Q: The target is an alkylated DNA repair dioxygenase from Cyanophyceae: MPSGKLFNCQMTSCGELGWISDIKGYRYSETHPNGKSWIPMPEMINNLAKDLASQIGESAYHPQTCLINYYQKGGKLGLHQDNSEKNLKPAIISISLGDDAIFLMGGNKRNFPTQEILLKSGDILILHGNSRLAFHGIKKIIPGTSSLLRNGGRLNLTIRQVY

The starting nanobody, numbered sequentially along its chain, is: QVQLQESGGGLEQAGDSLRLSCAASGLTSSAFLSGWFRQAPGKEREFVAYIFSNGTFTYYTNSVKGRFTISRDNAKNTVYLQMNSLKPEDTAVYYCARKPMGSSVILLRRFDYWGQGTQVTVSS

Predicted structure:
């Protein structure tokens, strides 16, 4: 993640595109670093994202990637923008599963004040319009607040259209 | 002032059907997520069904799939819950709720407007 630091967090992708971070920089790619296609986005997730986007006026929304972040105890994600998409107008749709997290929501600049939002298992957070490029992050995970994940932690699915 | 009013609750026998209505007034936005929730005695309030104001998508909790249908009539500003094949475990106070979808940041756990509730009782 550009300008955001991950701590005790593993990441992968599913869908048409996946996120790659290597010596060439950060990018979306049709091909996983192992040479194979990414695992397809589950149809339920694809359909949910399209339906939510249509309700907020984005009837042509095309889910191309789902970033999957697994936060272990002590997991954090530093304040950052989601600005690597070629098309920055489509909404970002985030699904939280597992332990609670303190989400930080800021403004258009890194040094703007942030507010804390408690995200619980099953929550869906949508960033669109004037908030699409807001700085945000995960301050901390609250261990033991969900039994959904056998080994604990928090799983986050972030659906995006790239192009 | 937004107000939601449920109606249609009552006493039914297992296997019967019942239709709940939720009429809304005082709304100024055309884009909403509408939902039904229920609370049995001594239990936490639980999700039953959602529908968006454009009508293109519905969601149901697993225990009611295939038996309950959520629908809407935007001209009457009313959302319905058709409850078929009722079971004693469907006994609860049923609440309707709405979430405006016009904000640039939307959290779909908390609904902003709630009705007073209507009692549904299903006897065996």
């Amino acid at each position: 993640m550009p300008s955001g630091k991950l701590f005790n967090c593993q990441m992968t992708s599913c869908g048409e595109l996946g996120w790659i971070s290597d010596i060439k920089g950060y990018r979306y790619s049709e091909t996983h670093p192992n040479g194979k296609s990414w695992i397809p986005m589950p149809e339920m997730i694809n359909n949910l994202a399209k339906d939510l986007a249509s309700q907020i006026g984005e009837s042509a929304y095309h889910p191309q990637t789902c970033l999957i972040n697994y936060y272990q105890k002590g997991g954090k994600l530093g304040l950052h923008q989601d600005n690597s998409e070629k098309n920055l107008k489509p909404a970002i749709i985030s699904i939280s599963l597992g332990d609670d997290a303190i989400f930080l929501m800021g403004g258009n600049k890194r040094n703007f004040p942030t507010q804390e939002i408690l995200l619980k298992s099953g929550d869906i957070l949508i960033l669109h319009g004037n908030s699409r490029l807001a700085f945000h992050g995960i301050k901390k995970i609250i261990p033991g607040t969900s039994s959904l994940l056998r080994n604990g932690g928090r799983l986050n699915l972030t659906i995006r259209q790239v192009y | 002032q937004v107000q939601l009013q449920e109606s249609g609750g009552g006493l039914e026998q297992a296997g019967d059907s019942l239709r709940l209505s939720c009429a809304a007034s005082g709304l100024t936005s055309s884009a909403f997520l509408s939902g039904w929730f229920r609370q049995a005695p001594g239990k936490e309030r639980e999700f039953v069904a959602y529908i968006f104001s454009n009508g293109t998508f519905t969601y149901y909790t697993n225990s009611v799939k295939g038996r309950f249908t959520i629908s809407r009539d935007n001209a009457k500003n009313t959302v319905y819950l058709q409850m078929n094949s009722l079971k004693p475990e469907d006994t609860a106070v049923y609440y309707c709720a709405r979430k405006p979808m016009g904000s640039s940041v939307i959290l779909l756990r908390r609904f902003d407007y709630w009705g007073q509730g209507t009692q549904v009782t299903v006897s065996s």

A: All structures here are modeled, so every effect on binding is a prediction rather than a measurement.

Q: What does Met101Ser/Ser104Gln/Ile106Asn do to the nanobody?

A: It is predicted to weaken binding sharply. In the parent sequence, these CDR3 residues all meet the target: Met101 rests against Ile56, while Ser104 and Ile106 form backbone hydrogen bonds with His128 and Ile126. The mutant has no reliable pose, and no single mutation can be blamed.

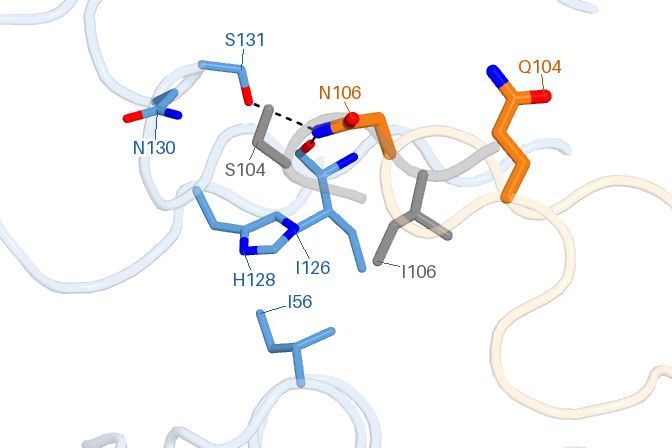
Ile106Asn and Ser104Gln, with old side chains gray, new ones orange, and target residues including Ile126 and His128 blue. In every panel, a dashed line is a polar contact in that particular model; the text follows the consensus of the predictions, so the two can differ.

Q: What about Leu108Glu alone?

A: Predicted affinity falls steeply. Leu108 nestles against target Leu52 and Ile124 and pairs with the latter's backbone. Glutamate gives no dependable pose, probably because burying a charge among hydrophobic side chains is costly.

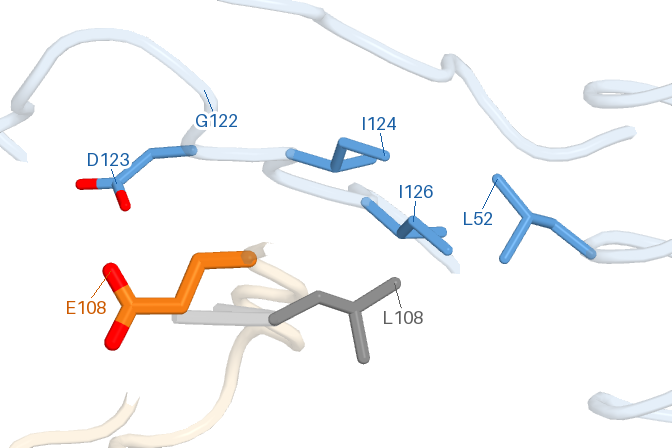
Leu108Glu beside target Leu52 and Ile124.

Q: How does Ser53Asn/Tyr59Glu/Ser104Glu/Ile106Trp fare?

A: Modeled binding is far weaker, with no trustworthy placement. In the parent sequence, Ser53 and Ser104 hydrogen-bond to target Gln55 and Ser131, respectively, and Tyr59 contacts target Leu48. Those interactions may suffer, as may the backbone pairing at binder position 106.

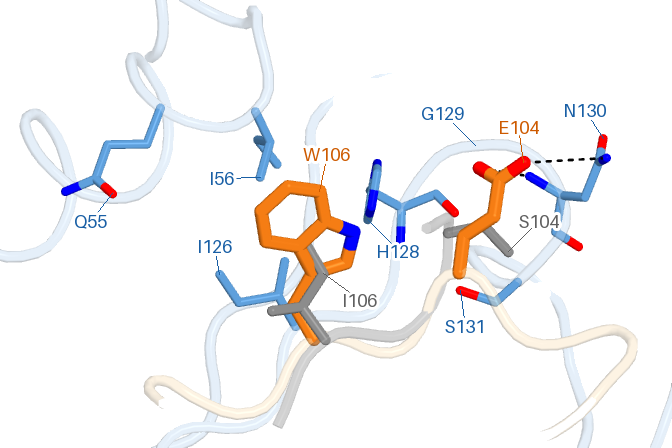
Ser104Glu and Ile106Trp near target Ile126, His128 and Ser131.

Q: And Asn54Lys/Val105Met/Arg110Asn?

A: Predicted affinity is about unchanged, so the parent sequence stays. Where valine touches only target Leu127, methionine also reaches target Met105, Ile117 and Leu125. Lys54 trades a hydrogen bond with target Ser54 for contacts with Gln55, and binder position 110 has no steady contact either way. Tyr59 loses target Leu48 and Leu108 loses target Leu52, possibly offsetting the gains.

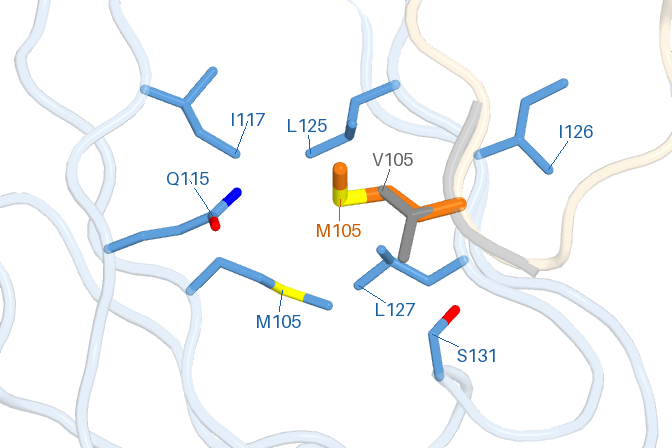
Val105Met among target Met105, Ile117, Leu125 and Leu127.

Q: What happens with Ser53Leu/Ser103Asn/Leu108Phe/Arg109Asp?

A: Binding is predicted to weaken greatly. Arg109 in the parent sequence forms a salt bridge with target Asp123 and a hydrogen bond to the Leu118 backbone. Aspartate could turn attraction into repulsion, but the other mutations and an uncertain pose leave the cause open.

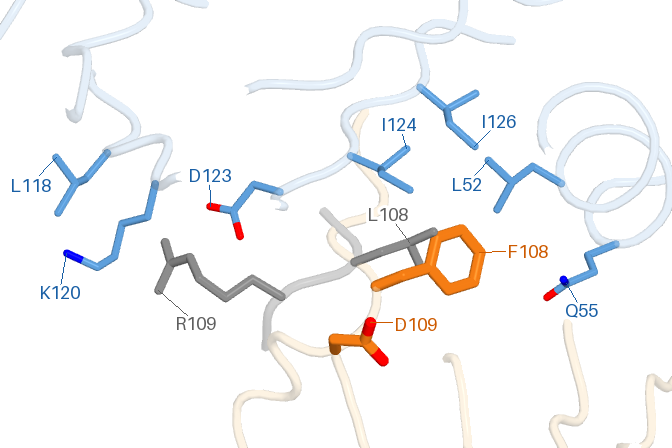
Leu108Phe and Arg109Asp near target Leu52, Asp123 and Ile124.

Q: What is the effect of Phe52Tyr/Ser104Asn/Ile106Leu?

A: Predicted affinity drops sharply. Phe52 lies against target Leu52 and Gln55, while Ser104 and Ile106 pair with the target backbone. The mutations are chemically modest, yet no credible pose emerges, suggesting that at least one position needs a close fit.

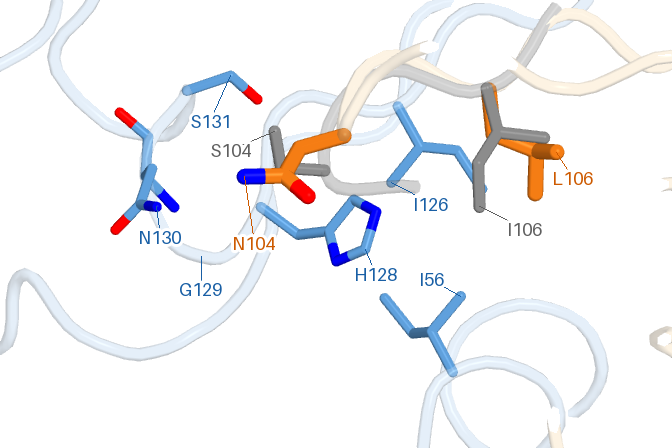
Ser104Asn and Ile106Leu near target Ile126, His128 and Ser131.

Q: How about Phe57Lys/Ser104Met/Ile106Ser?

A: This mutant is predicted to bind much more weakly and cannot be placed reliably. It removes the Phe57 ring that meets target Leu48 and Asp51, the Ser104 hydroxyl that bonds to target Ser131, and the bulk of Ile106. Any of these might matter.

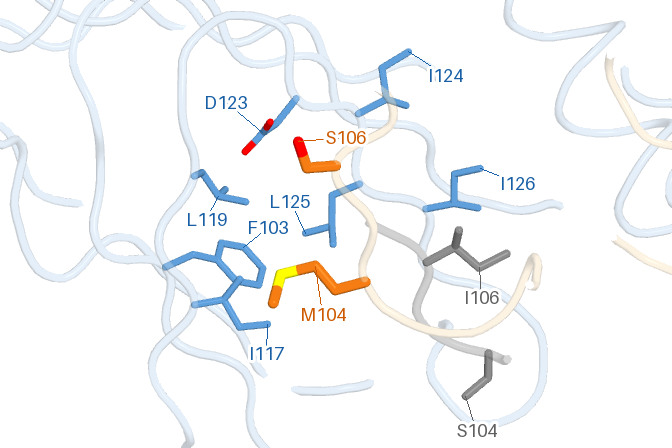
Ser104Met and Ile106Ser laid onto the parent sequence's pose, with target Ile124, Leu125 and Ile126.

Q: What does Ser104Tyr do by itself?

A: It is predicted to weaken binding. Serine bonds to target His128 through its backbone and to Ser131 through its side chain. The mutant's pose is uncertain, but a large ring plausibly cannot fit where the small hydroxyl does.

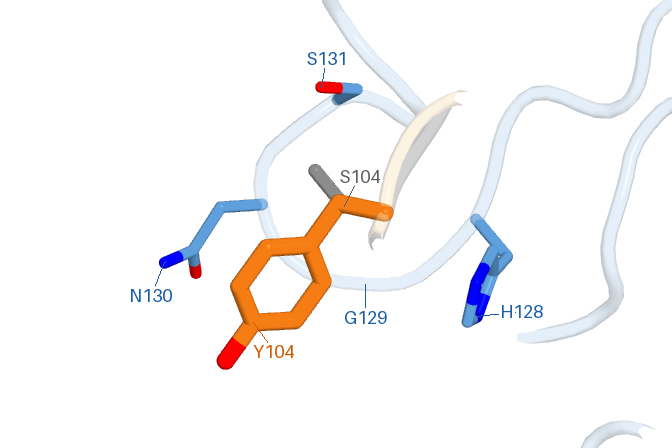
Ser104Tyr beside target His128, Gly129, Asn130 and Ser131.

Q: And Ala31Asn/Thr56Ser/Phe57Asn/Gly102Asp?

A: Predicted affinity rises, and this becomes the parent sequence. In CDR2, Asn57 gives up phenylalanine's contact with target Leu48 but hydrogen-bonds to Asp51. Binder Tyr59 also gains a bond to Asp51, and the Phe32 backbone gains one to target Gln55. Asn31 only grazes the target, while Ser56 and Asp102 make no steady contact. The new polar bonds may explain the gain, though no mutation is isolated.

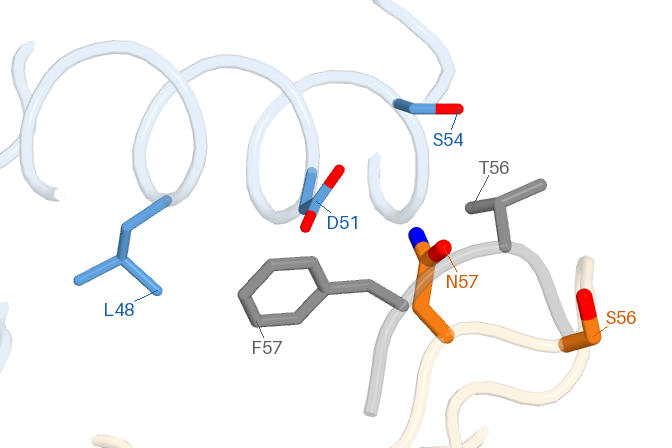
Phe57Asn and Thr56Ser near target Leu48, Asp51 and Ser54.

Q: What does Asn54Lys do on this background?

A: Predicted binding holds roughly level, and the mutation is not kept. Asn54's hydrogen bonds to target Ser54 disappear, as do those from Phe32 and Ser53 to target Gln55, while Lys54 retains a backbone bond to Gln55. The contacts do not explain why these losses cost so little.

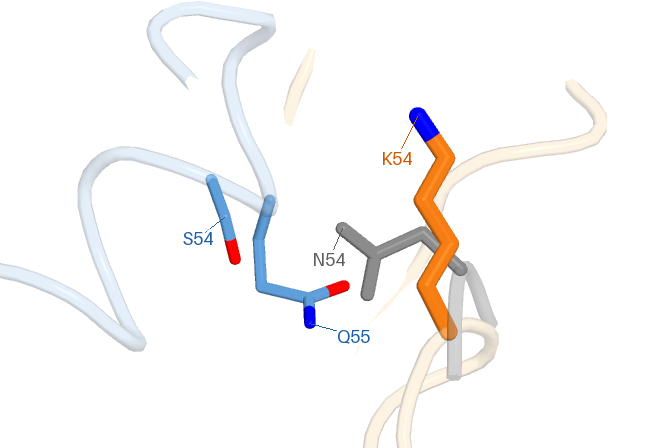
Asn54Lys beside target Ser54 and Gln55.

Q: What about Asn54Lys/Gly55Asp/Val105Met?

A: The combination is predicted to strengthen binding and becomes the parent sequence. Asp55 hydrogen-bonds to target Gln55, where glycine has no steady contact. Binder Met105 adds target Ile117 and Leu125 to valine's hydrophobic contacts, and Lys54 lies against target Ser54 and Gln55 without asparagine's hydrogen bonds. The additions apparently outweigh losses elsewhere, including Phe52's contact with target Leu52.

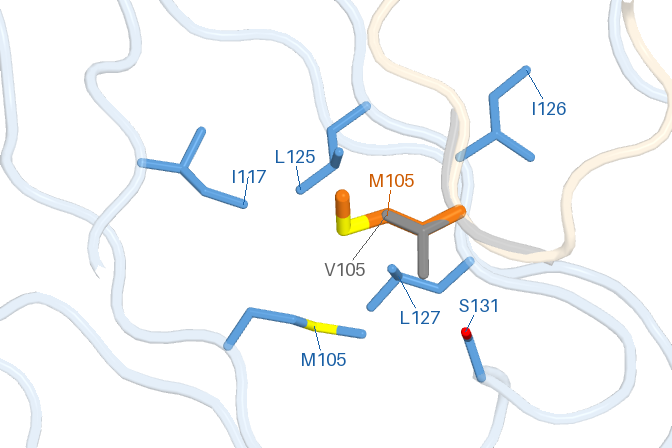
Val105Met with target Met105, Ile117, Leu125 and Leu127.

Q: How does Phe32Tyr/Asp55Gly/Met101Leu compare?

A: Predicted affinity falls. Asp55's bond to target Gln55 vanishes, and Lys54 loses its contacts too. Binder position 32 stays out of steady contact and position 101 remains marginal, so losing aspartate is the most visible suspect.

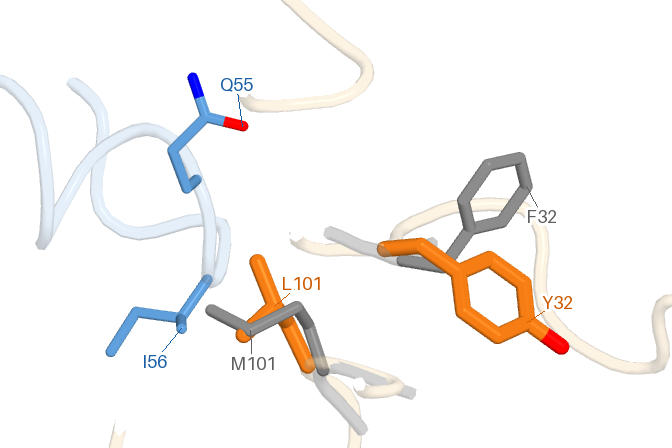
Met101Leu and Phe32Tyr with target Gln55 and Ile56.

Q: And Lys54Tyr?

A: Weaker binding is predicted. Tyrosine keeps lysine's contacts with target Ser54 and Gln55 and adds Gly57, so the contacts alone do not account for the decline.

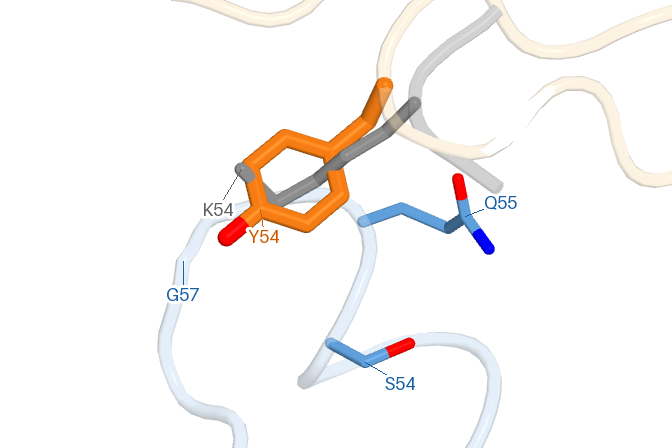
Lys54Tyr beside target Ser54, Gln55 and Gly57.

Q: What does Asp55Gly do alone?

A: It lowers predicted affinity, isolating a contribution from Asp55. The side-chain hydrogen bond to target Gln55 is gone, and Lys54 leaves target Ser54. A new Lys54 backbone bond to Gln55 and Phe52's restored contact with target Leu52 apparently do not compensate.

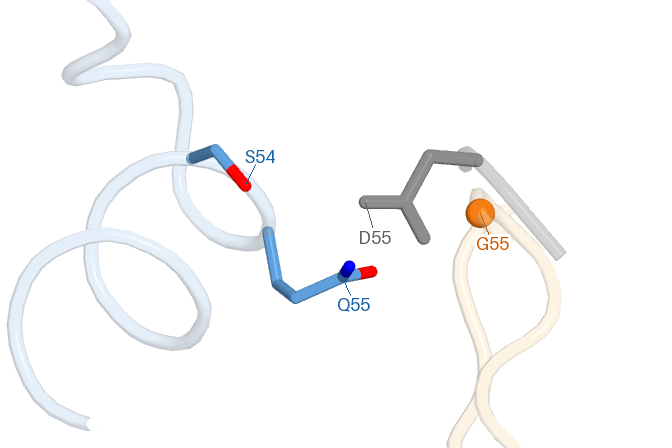
Asp55Gly near target Ser54 and Gln55.

Q: What comes of Asn31His/Lys54Gln/Leu107Tyr?

A: Predicted affinity plunges. In the parent sequence, Asn31 now bonds to the backbone of target Gln55, Lys54 leans on the same helix, and Leu107 meets target Asp123. Without a dependable mutant pose, the loss cannot be traced to any one site.

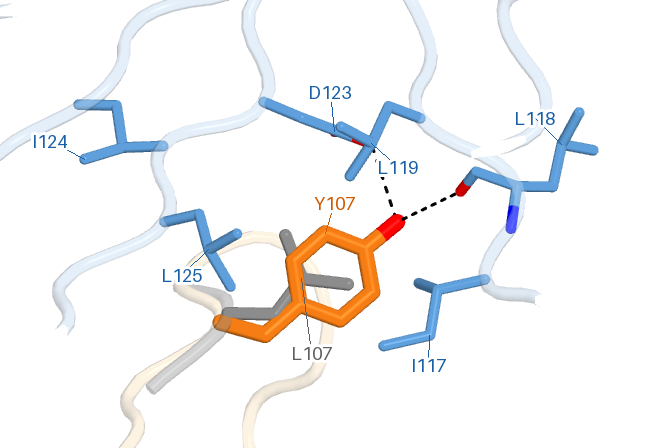
Leu107Tyr near target Leu119, Asp123 and Leu125.

Q: How about Phe52Met/Asp55Glu/Ile106Tyr/Leu108Lys?

A: It is predicted to weaken binding severely, leaving no reliable pose. Phe52 and Asp55 normally engage target Gln55, while Ile106 and Leu108 pair with the target strand. Lysine, like glutamate earlier, would bring charge toward target Leu52 and Ile124, a plausible contributor.

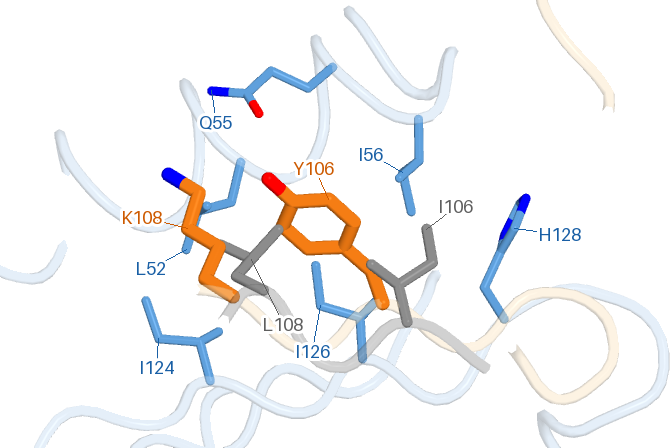
Ile106Tyr and Leu108Lys near target Leu52, Ile124 and Ile126.

Q: What does Met101Ile do?

A: Predicted affinity falls sharply. Methionine only brushes target Gln55 and Ile56; isoleucine brushes just Gln55, and Lys54 loses its hold on the helix. Branching near the backbone might shift the loop, but these small contact changes do not fully explain so large an effect.

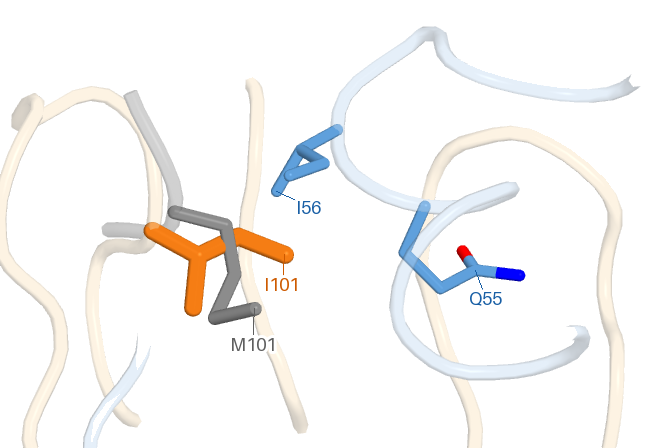
Met101Ile beside target Gln55 and Ile56.

Q: And Asn57Leu?

A: It is predicted to strengthen binding and is carried forward. In the current parent sequence, Asn57 only skims target Asp51 and Gln55, without its earlier hydrogen bond. Leucine settles against Asp51, perhaps giving a closer fit with no polar group to satisfy.

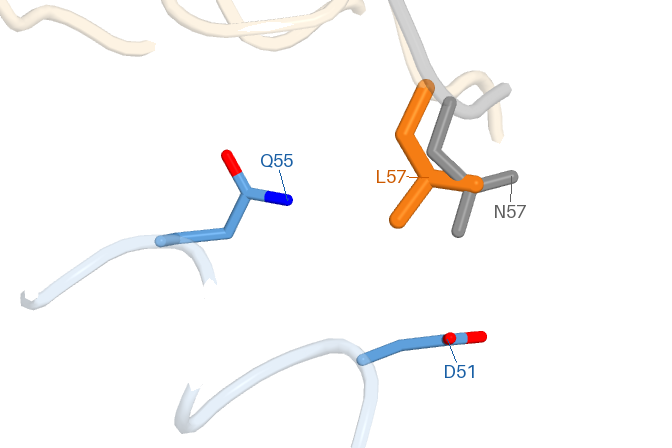
Asn57Leu near target Asp51 and Gln55.

Q: Which design is best overall?

A: The one carrying Ala31Asn/Asn54Lys/Gly55Asp/Thr56Ser/Phe57Leu/Gly102Asp/Val105Met, with a confidently modeled interface and predicted binding far stronger than the start: QVQLQESGGGLEQAGDSLRLSCAASGLTSSNFLSGWFRQAPGKEREFVAYIFSKDSLTYYTNSVKGRFTISRDNAKNTVYLQMNSLKPEDTAVYYCARKPMDSSMILLRRFDYWGQGTQVTVSS

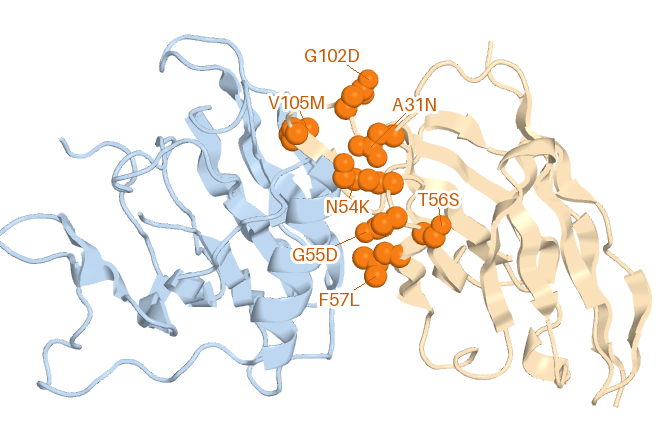
The whole final complex, with the target pale blue, the binder pale orange and side chains that differ from the start as orange spheres.

Q: What does this target want from a binder?

A: The predictions favor a CDR3 that runs along the target's strand, pairing the backbones of Ser104, Ile106 and Leu108 with target His128, Ile126 and Ile124. Single mutations support small, polar serine at 104 and hydrophobic leucine at 108. Arg109 supplies a positive charge for target Asp123, and binder Met105 covers a hydrophobic patch, though neither is tested alone.

Along the target helix, the predictions favor binder Asp55 bonding to target Gln55, leucine over asparagine at 57, and lysine or asparagine at 54, with aromatic Phe52 and Tyr59 retained against target Leu52 and Leu48. They argue against charge at binder position 108, tyrosine at 54 or 104, glycine at 55 and isoleucine at 101. Every mutant replacing Ile106 also has much lower predicted affinity, although always alongside other mutations.